Scientist: The target is a glycopeptide from Agaricomycetes: MFTLFKLMSLASLAAIASAETHTIVLVNNCGFGTPTLLLPGNDLVSTGAPFTVNGPIRGAIAYLQTGGCGENGEGCTLVEATLLDGGSAADISLIPPHAFSVTSGFGFFDGCDGAGTDCTNSGCPMAFRQPDDTFAIVGCGAPSVNLAITFCD

The starting minibinder is: MTLKEFKEMDLEDLVKFMKEEPFKDWQTLRSKLEGDKLIITGKDKNGKERRVIMYEDGRLEEIK

Predicted starting complex, target first:
């Protein structure tokens, strides 16, 4: 009888209180091309609309499709992002088969405001060109942080 | 972890790294390789600038 009250009271309330939410917005200032946001498994989740998940966003990639990009952004500048409470991260990748195509960048908002990278040419310093270029990653620990991905900004 | 192992991390690895001390209350994190050591900088949840050196053997030293 009294044991039932102890089992019900604390676990249920704690589970309801947690609400992680992240939005990726895509901003295309090029005047051409189609923003393309994929989740793992070639899961196309946006061609320009904001994308919101109630939970983590893991392994997202984005690029501007200009007709010359492969389905996973091959031949084009790649933005990679994972949004997770306590440790979000994003980067620019130019590791082959990716290559500079258009100015591409990212910035965190609603937390870590102003943290980001903008790659404006094929020689931009803050981009992966080899797998061990980990300095190119920008991290953000803010809860429920959002990310803007920008093209030609 | 060693500096070599840090340099081989992907985004999910960095996410886990940021959950560990001394970074778990940092809001932003960036790094720069300077010679044989890594300079890790960021702001904590109170807006204070933080600076940590990672040596080749992975030892961390926070600069006050």
């Amino acid at each position: 009888m009294f044991t039932l009250f102890k089992l019900m009271s604390l676990a249920s309330l704690a589970a309801i209180a947690s609400a992680e939410t992240h939005t990726i917005v895509l901003v295309n200032n090029c005047g051409f091309g189609t923003p393309t946001l994929l989740l793992p498994g070639n899961d196309l989740v946006s061609t320009g609309a904001p994308f919101t998940v109630n939970g983590p966003i893991r392994g997202a990639i984005a690029y501007l499709q200009t007709g010359g990009c492969g389905e996973n952004g091959e031949g084009c500048t790649l933005v990679e992002a994972t949004l997770l409470d306590g440790g979000s991260a994003a980067d620019i990748s130019l590791i082959p088969p990716h290559a500079f195509s258009v100015t591409s960048g990212f910035g965190f908002f609603d937390g870590c405001d102003g943290a980001g990278t903008d790659c404006t040419n094929s020689g931009c310093p803050m981009a992966f060109r080899q797998p061990d270029d980990t300095f190119a990653i920008v991290g953000c620990g803010a809860p429920s942080v959002n990310l803007a991905i920008t093209f030609c900004d | 972890m060693t500096l070599k192992e840090f340099k081989e991390m992907d985004l999910e690895d960095l996410v886990k790294f940021m959950k560990e001390e001394p970074f778990k209350d940092w809001q932003t994190l960036r790094s720069k390789l300077e010679g044989d050591k890594l300079i890790i900088t960021g702001k904590d949840k109170n807006g204070k600038e933080r600076r940590v050196i990672m040596y080749e053997d992975g030892r961390l030293e926070e600069i006050k």

All structures and verdicts here come from computed predictions, not from measurements.

What verdict would you give M to Q at binder position 9?

Colleague: Unfavourable; predicted binding goes down. The binder's loop residue M9 only grazes target T134 and I137, and the mutant cannot be placed reliably, so contacts don't explain the loss. The starting design remains the parent.

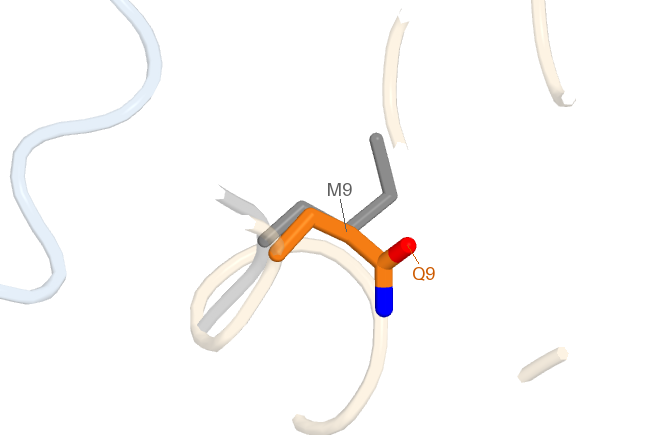
M to Q at position 9, old side chain gray and new orange, with no target residue (blue in other close-ups) near enough to draw. Each close-up shows one of several predicted models, with close polar atoms joined by dashes; the discussion ignores those that don't recur across predictions.

Scientist: Classify R to M at position 30 as affinity-enhancing, affinity-reducing or neutral.

Colleague: Strongly affinity-reducing, by prediction. R30, on the binder's first strand, just brushes target I137 and V138. Methionine removes a charge, but without a trustworthy model of this complex the cause is unclear.

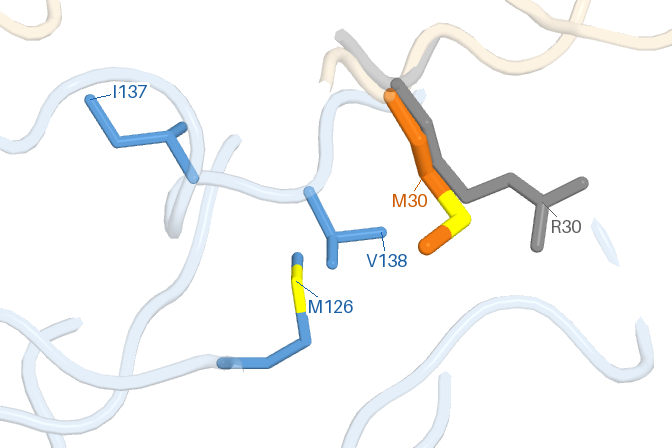
R to M at position 30, with target M126, I137 and V138.

Scientist: Will K to T at position 19 let the binder engage more strongly?

Colleague: No, less strongly, as modelled. K19, in the binder's second helix, rests against target L84 and G86. The mutant's placement is uncertain; short, branched threonine may lack the reach and suit the helix poorly.

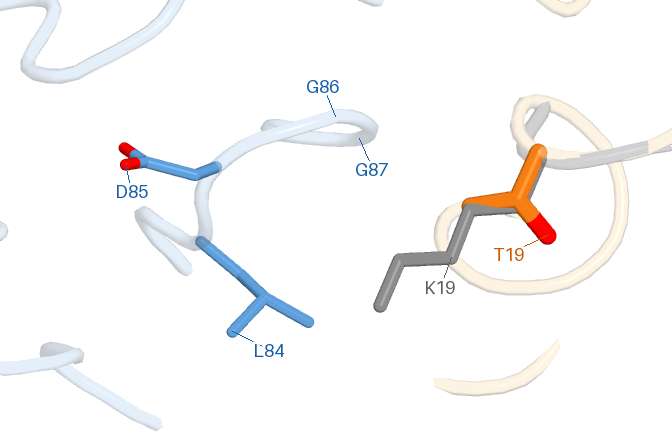
K to T at position 19, with target L84 through G87.

Scientist: Does L to P at position 11 weaken the interaction?

Colleague: Yes, it greatly weakens the predicted interaction. Binder L11 nestles among target E80, A81, T82, A89, A90 and I137. No reliable arrangement emerges with proline, which probably underfills that site and constrains the second helix's backbone.

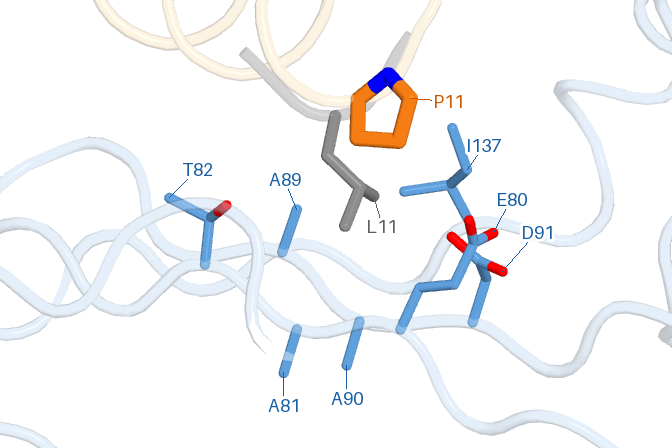
L to P at position 11, with target E80 through T82, A89, A90 and I137.

Scientist: What is your verdict on L to F at position 14?

Colleague: Very favourable; predicted binding rises sharply. In the binder's second helix, leucine meets only target I137, while phenylalanine also reaches A89 and T134, perhaps burying more nonpolar surface. Binder K7 gains contact with target D132 too. This mutant becomes the parent.

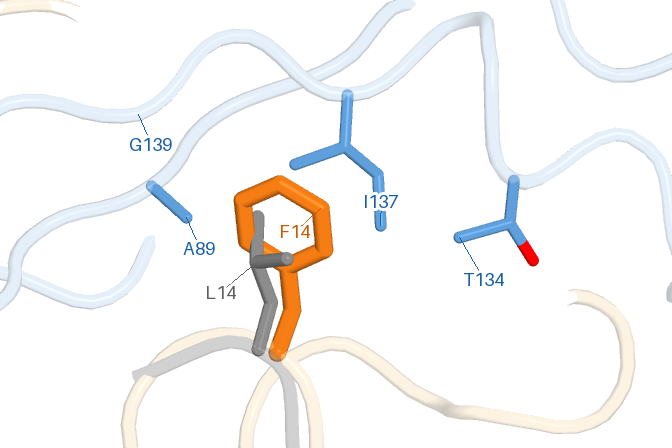
L to F at position 14, with target A89, T134 and I137.

Scientist: How would you classify M to S at position 9?

Colleague: Affinity-reducing, in the prediction. Both side chains merely skim target T134. Elsewhere, binder F14 loses target T134, and binder K19 replaces V15 against target L84. As with glutamine, a polar side chain may support the loop less well.

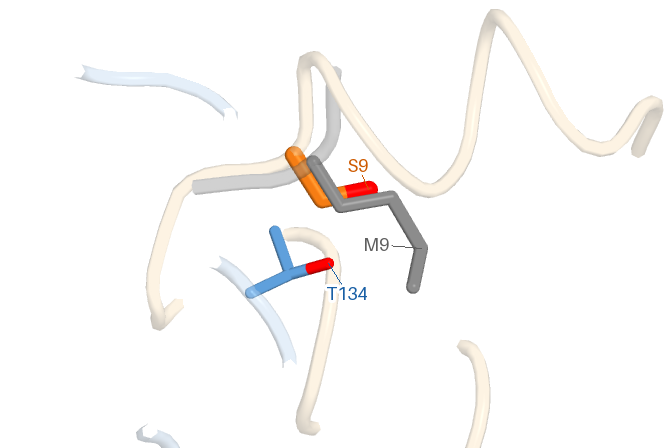
M to S at position 9, with target T134.

Scientist: Will V to I at position 15 give stronger engagement?

Colleague: Yes, stronger engagement is predicted. From the binder's second helix, valine touches target L84, G87 and S88. Isoleucine adds T82 and A89, so its extra carbon seems to fill this patch better, although binder L11 loses target T82 and binder F14 loses target T134. I15 is carried forward.

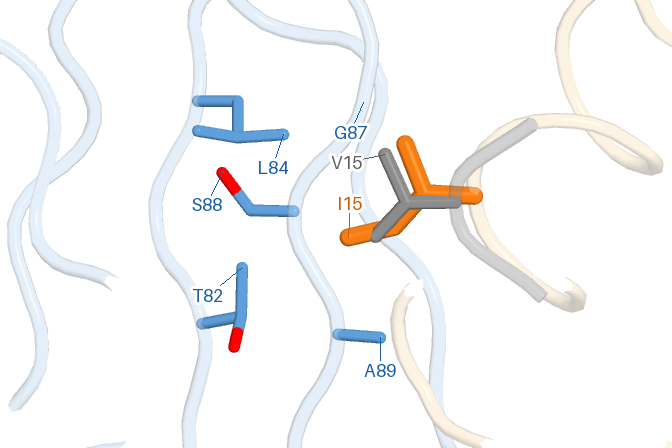
V to I at position 15, with target T82, L84 and G87 through A89.

Scientist: Does F to L at position 14 weaken the interaction?

Colleague: No, the modelled interaction is essentially unaffected. Either residue now contacts just target I137. With leucine, binder M9 gains a backbone hydrogen bond to target T134, and binder L11 picks up target T82 and A90. The ring may matter less once binder I15 covers target A89. The parent keeps F14.

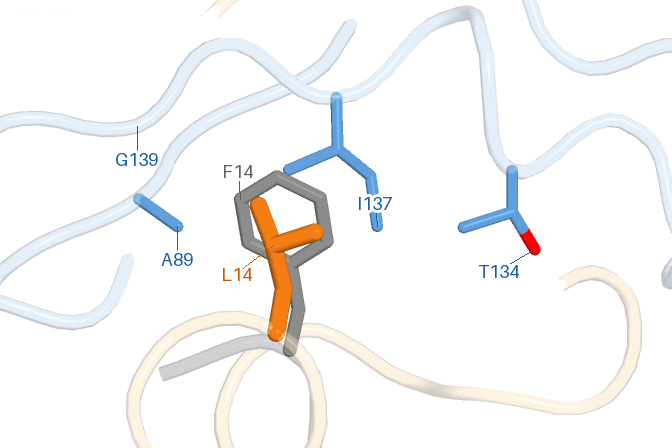
F to L at position 14, with target A89, T134 and I137.

Scientist: What verdict does M to Y at position 9 get?

Colleague: Neutral; predicted binding is flat. Methionine lies against target T134, whereas tyrosine only brushes it and I137. Binder F6 loses its backbone hydrogen bond to target T134 while binder L11 regains target T82, changes that may offset each other. M9 stays.

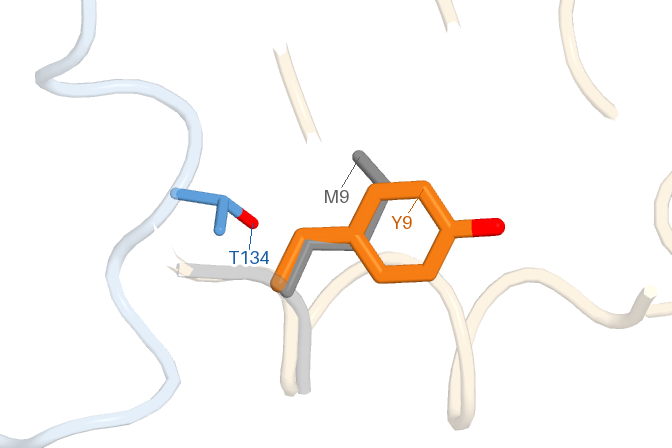
M to Y at position 9, with target T134.

Scientist: Which class does R to S at position 30 fall into?

Colleague: Affinity-enhancing, as computed. Arginine hydrogen-bonds to the target's G116 backbone and leans on M126; serine scarcely reaches target I137. Binder L11 regains target T82, and binder K7 loses a backbone hydrogen bond to target T134. These contacts don't readily explain the gain. Since methionine fares badly, albeit in an earlier parent, small size may matter more than losing the charge. S30 joins the parent.

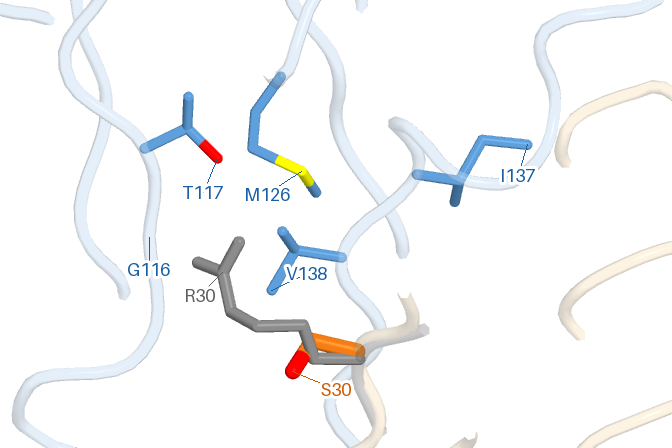
R to S at position 30, with target G116, M126 and I137.

Scientist: Will L to Y at position 29 make the binder hold more strongly?

Colleague: No, far less strongly, by prediction. The backbone hydrogen bond to target G139 survives, and tyrosine adds contact there. Despite gains at binder K7 and F14, binder L11 loses target E80, and binder I15 loses target L84 and S88. The bulky ring may displace the second helix.

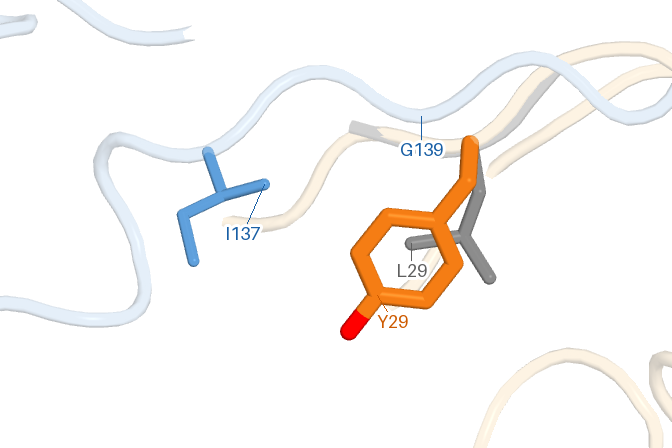
L to Y at position 29, with target I137 and G139.

Scientist: Does I to V at position 15 loosen the interaction?

Colleague: Yes, the predicted interaction weakens. Valine gives up target T82 and A89, and new contacts from binder F14 to target A89 and binder Q27 to target A142 apparently don't compensate. This agrees with the opposite replacement, and I15 stays.

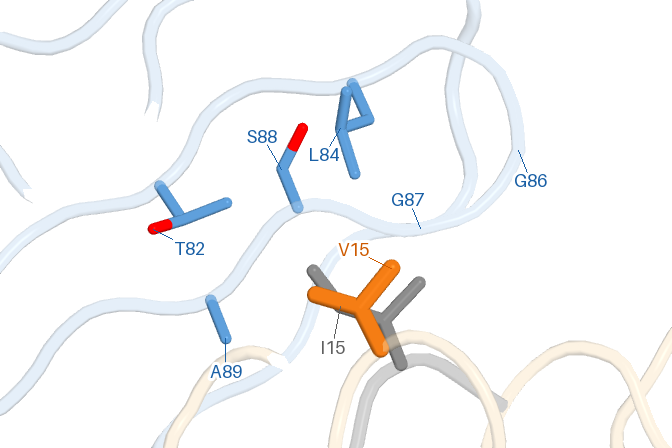
I to V at position 15, with target T82, L84 and A89.

Scientist: Your verdict on K to L at position 7?

Colleague: Unfavourable; expected binding goes down. In the binder's first helix, leucine keeps lysine's contact with target D132, adds F135 and forms backbone hydrogen bonds with T134. Binder M9 and F14 also gain contacts, but binder F6 loses its hydrogen bond to target T134, and binder K19 leaves target G86. Removing a positive charge beside an aspartate may be the cost.

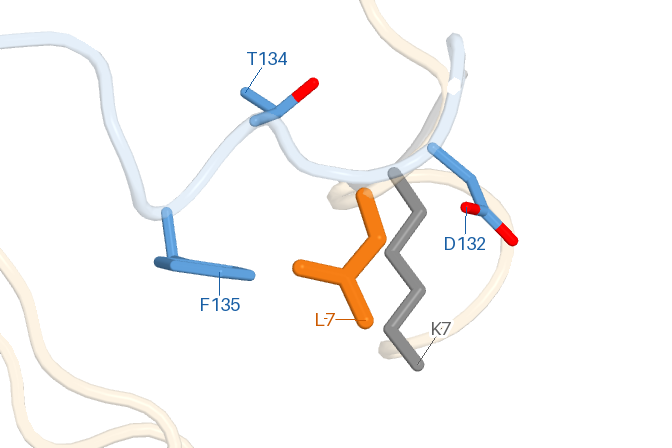
K to L at position 7, with target D132, T134 and F135.

Scientist: How do you classify K to R at position 7?

Colleague: Neutral for predicted affinity. Arginine retains contact with target D132, hydrogen-bonds to its backbone and forms salt bridges with target D132 and D133. Such bridges compete with water, which may be why they add little. The parent keeps K7.

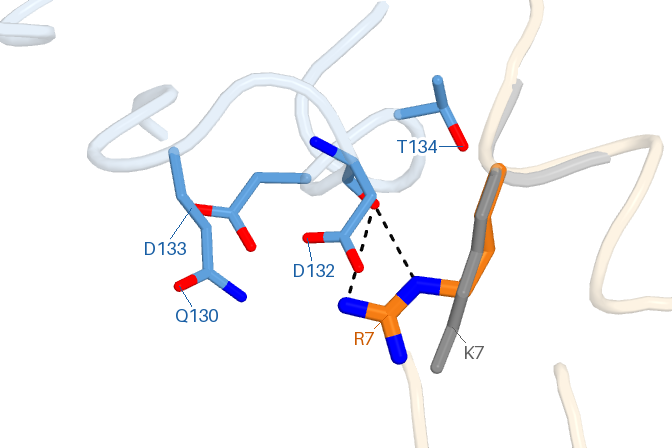
K to R at position 7, with target D132 and D133.

Scientist: Will M to I at position 18 strengthen engagement?

Colleague: No, weaker engagement is predicted. Methionine extends from the binder's second helix onto target G139 and C140. Isoleucine only skims those, G87 and S88, although binder F14 gains target A89. A long, flexible side chain seems to fit better.

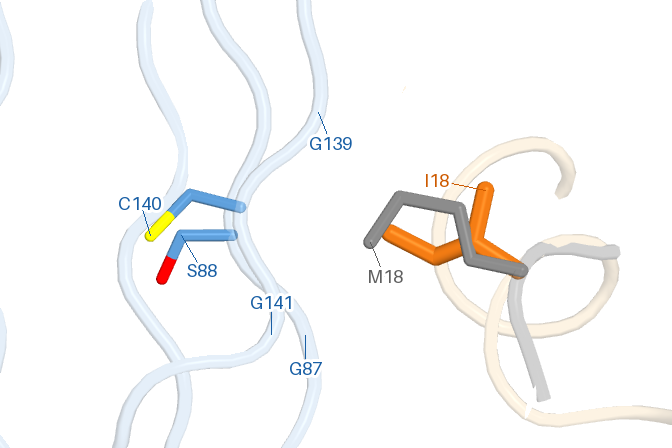
M to I at position 18, with target G87, S88, G139 and C140.

Scientist: Does M to L at position 9 weaken the interaction?

Colleague: No, the computed interaction hardly changes. Methionine grazes target T134; leucine grazes it and I137. With leucine and tyrosine tolerated, but not glutamine or serine, hydrophobic bulk may support the binder's own fold. M9 stays.

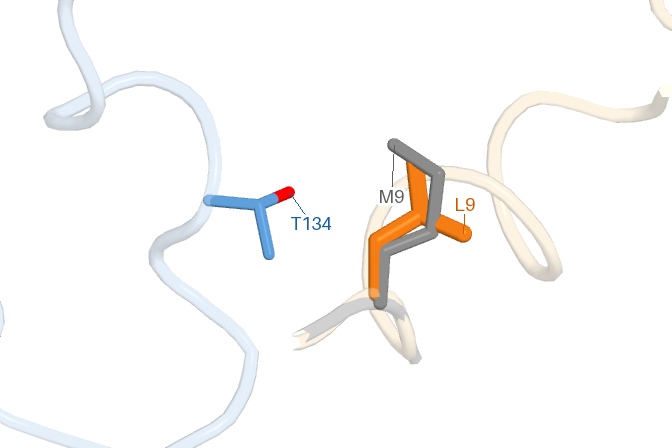
M to L at position 9, with target T134.

Scientist: Which design is best overall?

Colleague: The one carrying L to F at position 14, V to I at position 15 and R to S at position 30. It is predicted to bind far better than the start, with a confidently modelled interface.

Its sequence is: MTLKEFKEMDLEDFIKFMKEEPFKDWQTLSSKLEGDKLIITGKDKNGKERRVIMYEDGRLEEIK

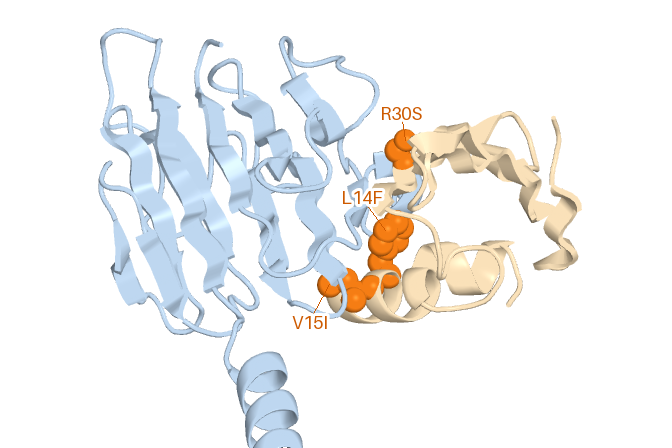
The final complex, target pale blue and binder pale orange, with the side chains changed from the start as orange spheres.

Scientist: What does this target want from a binder?

Colleague: The predictions favour a hydrophobic helix face. Binder L11 and I15 cover the target patch around T82 and A89, with isoleucine preferred to valine at 15, and flexible binder M18 reaches target G139 and C140. Phenylalanine at binder position 14 covers target I137, though leucine does about as well alongside I15.

Around that face, binder Q27 and L29 pair backbones with target G141 and G139. Binder F6 holds target T134 and binder E12 forms a salt bridge with target R58, though neither is tested by a replacement. Elsewhere on the binder, the predictions favour a positive charge at 7, hydrophobic bulk at 9 and small serine at 30. They argue against leucine at 7, glutamine or serine at 9, proline at 11, isoleucine at 18, threonine at 19, tyrosine at 29 and methionine at 30.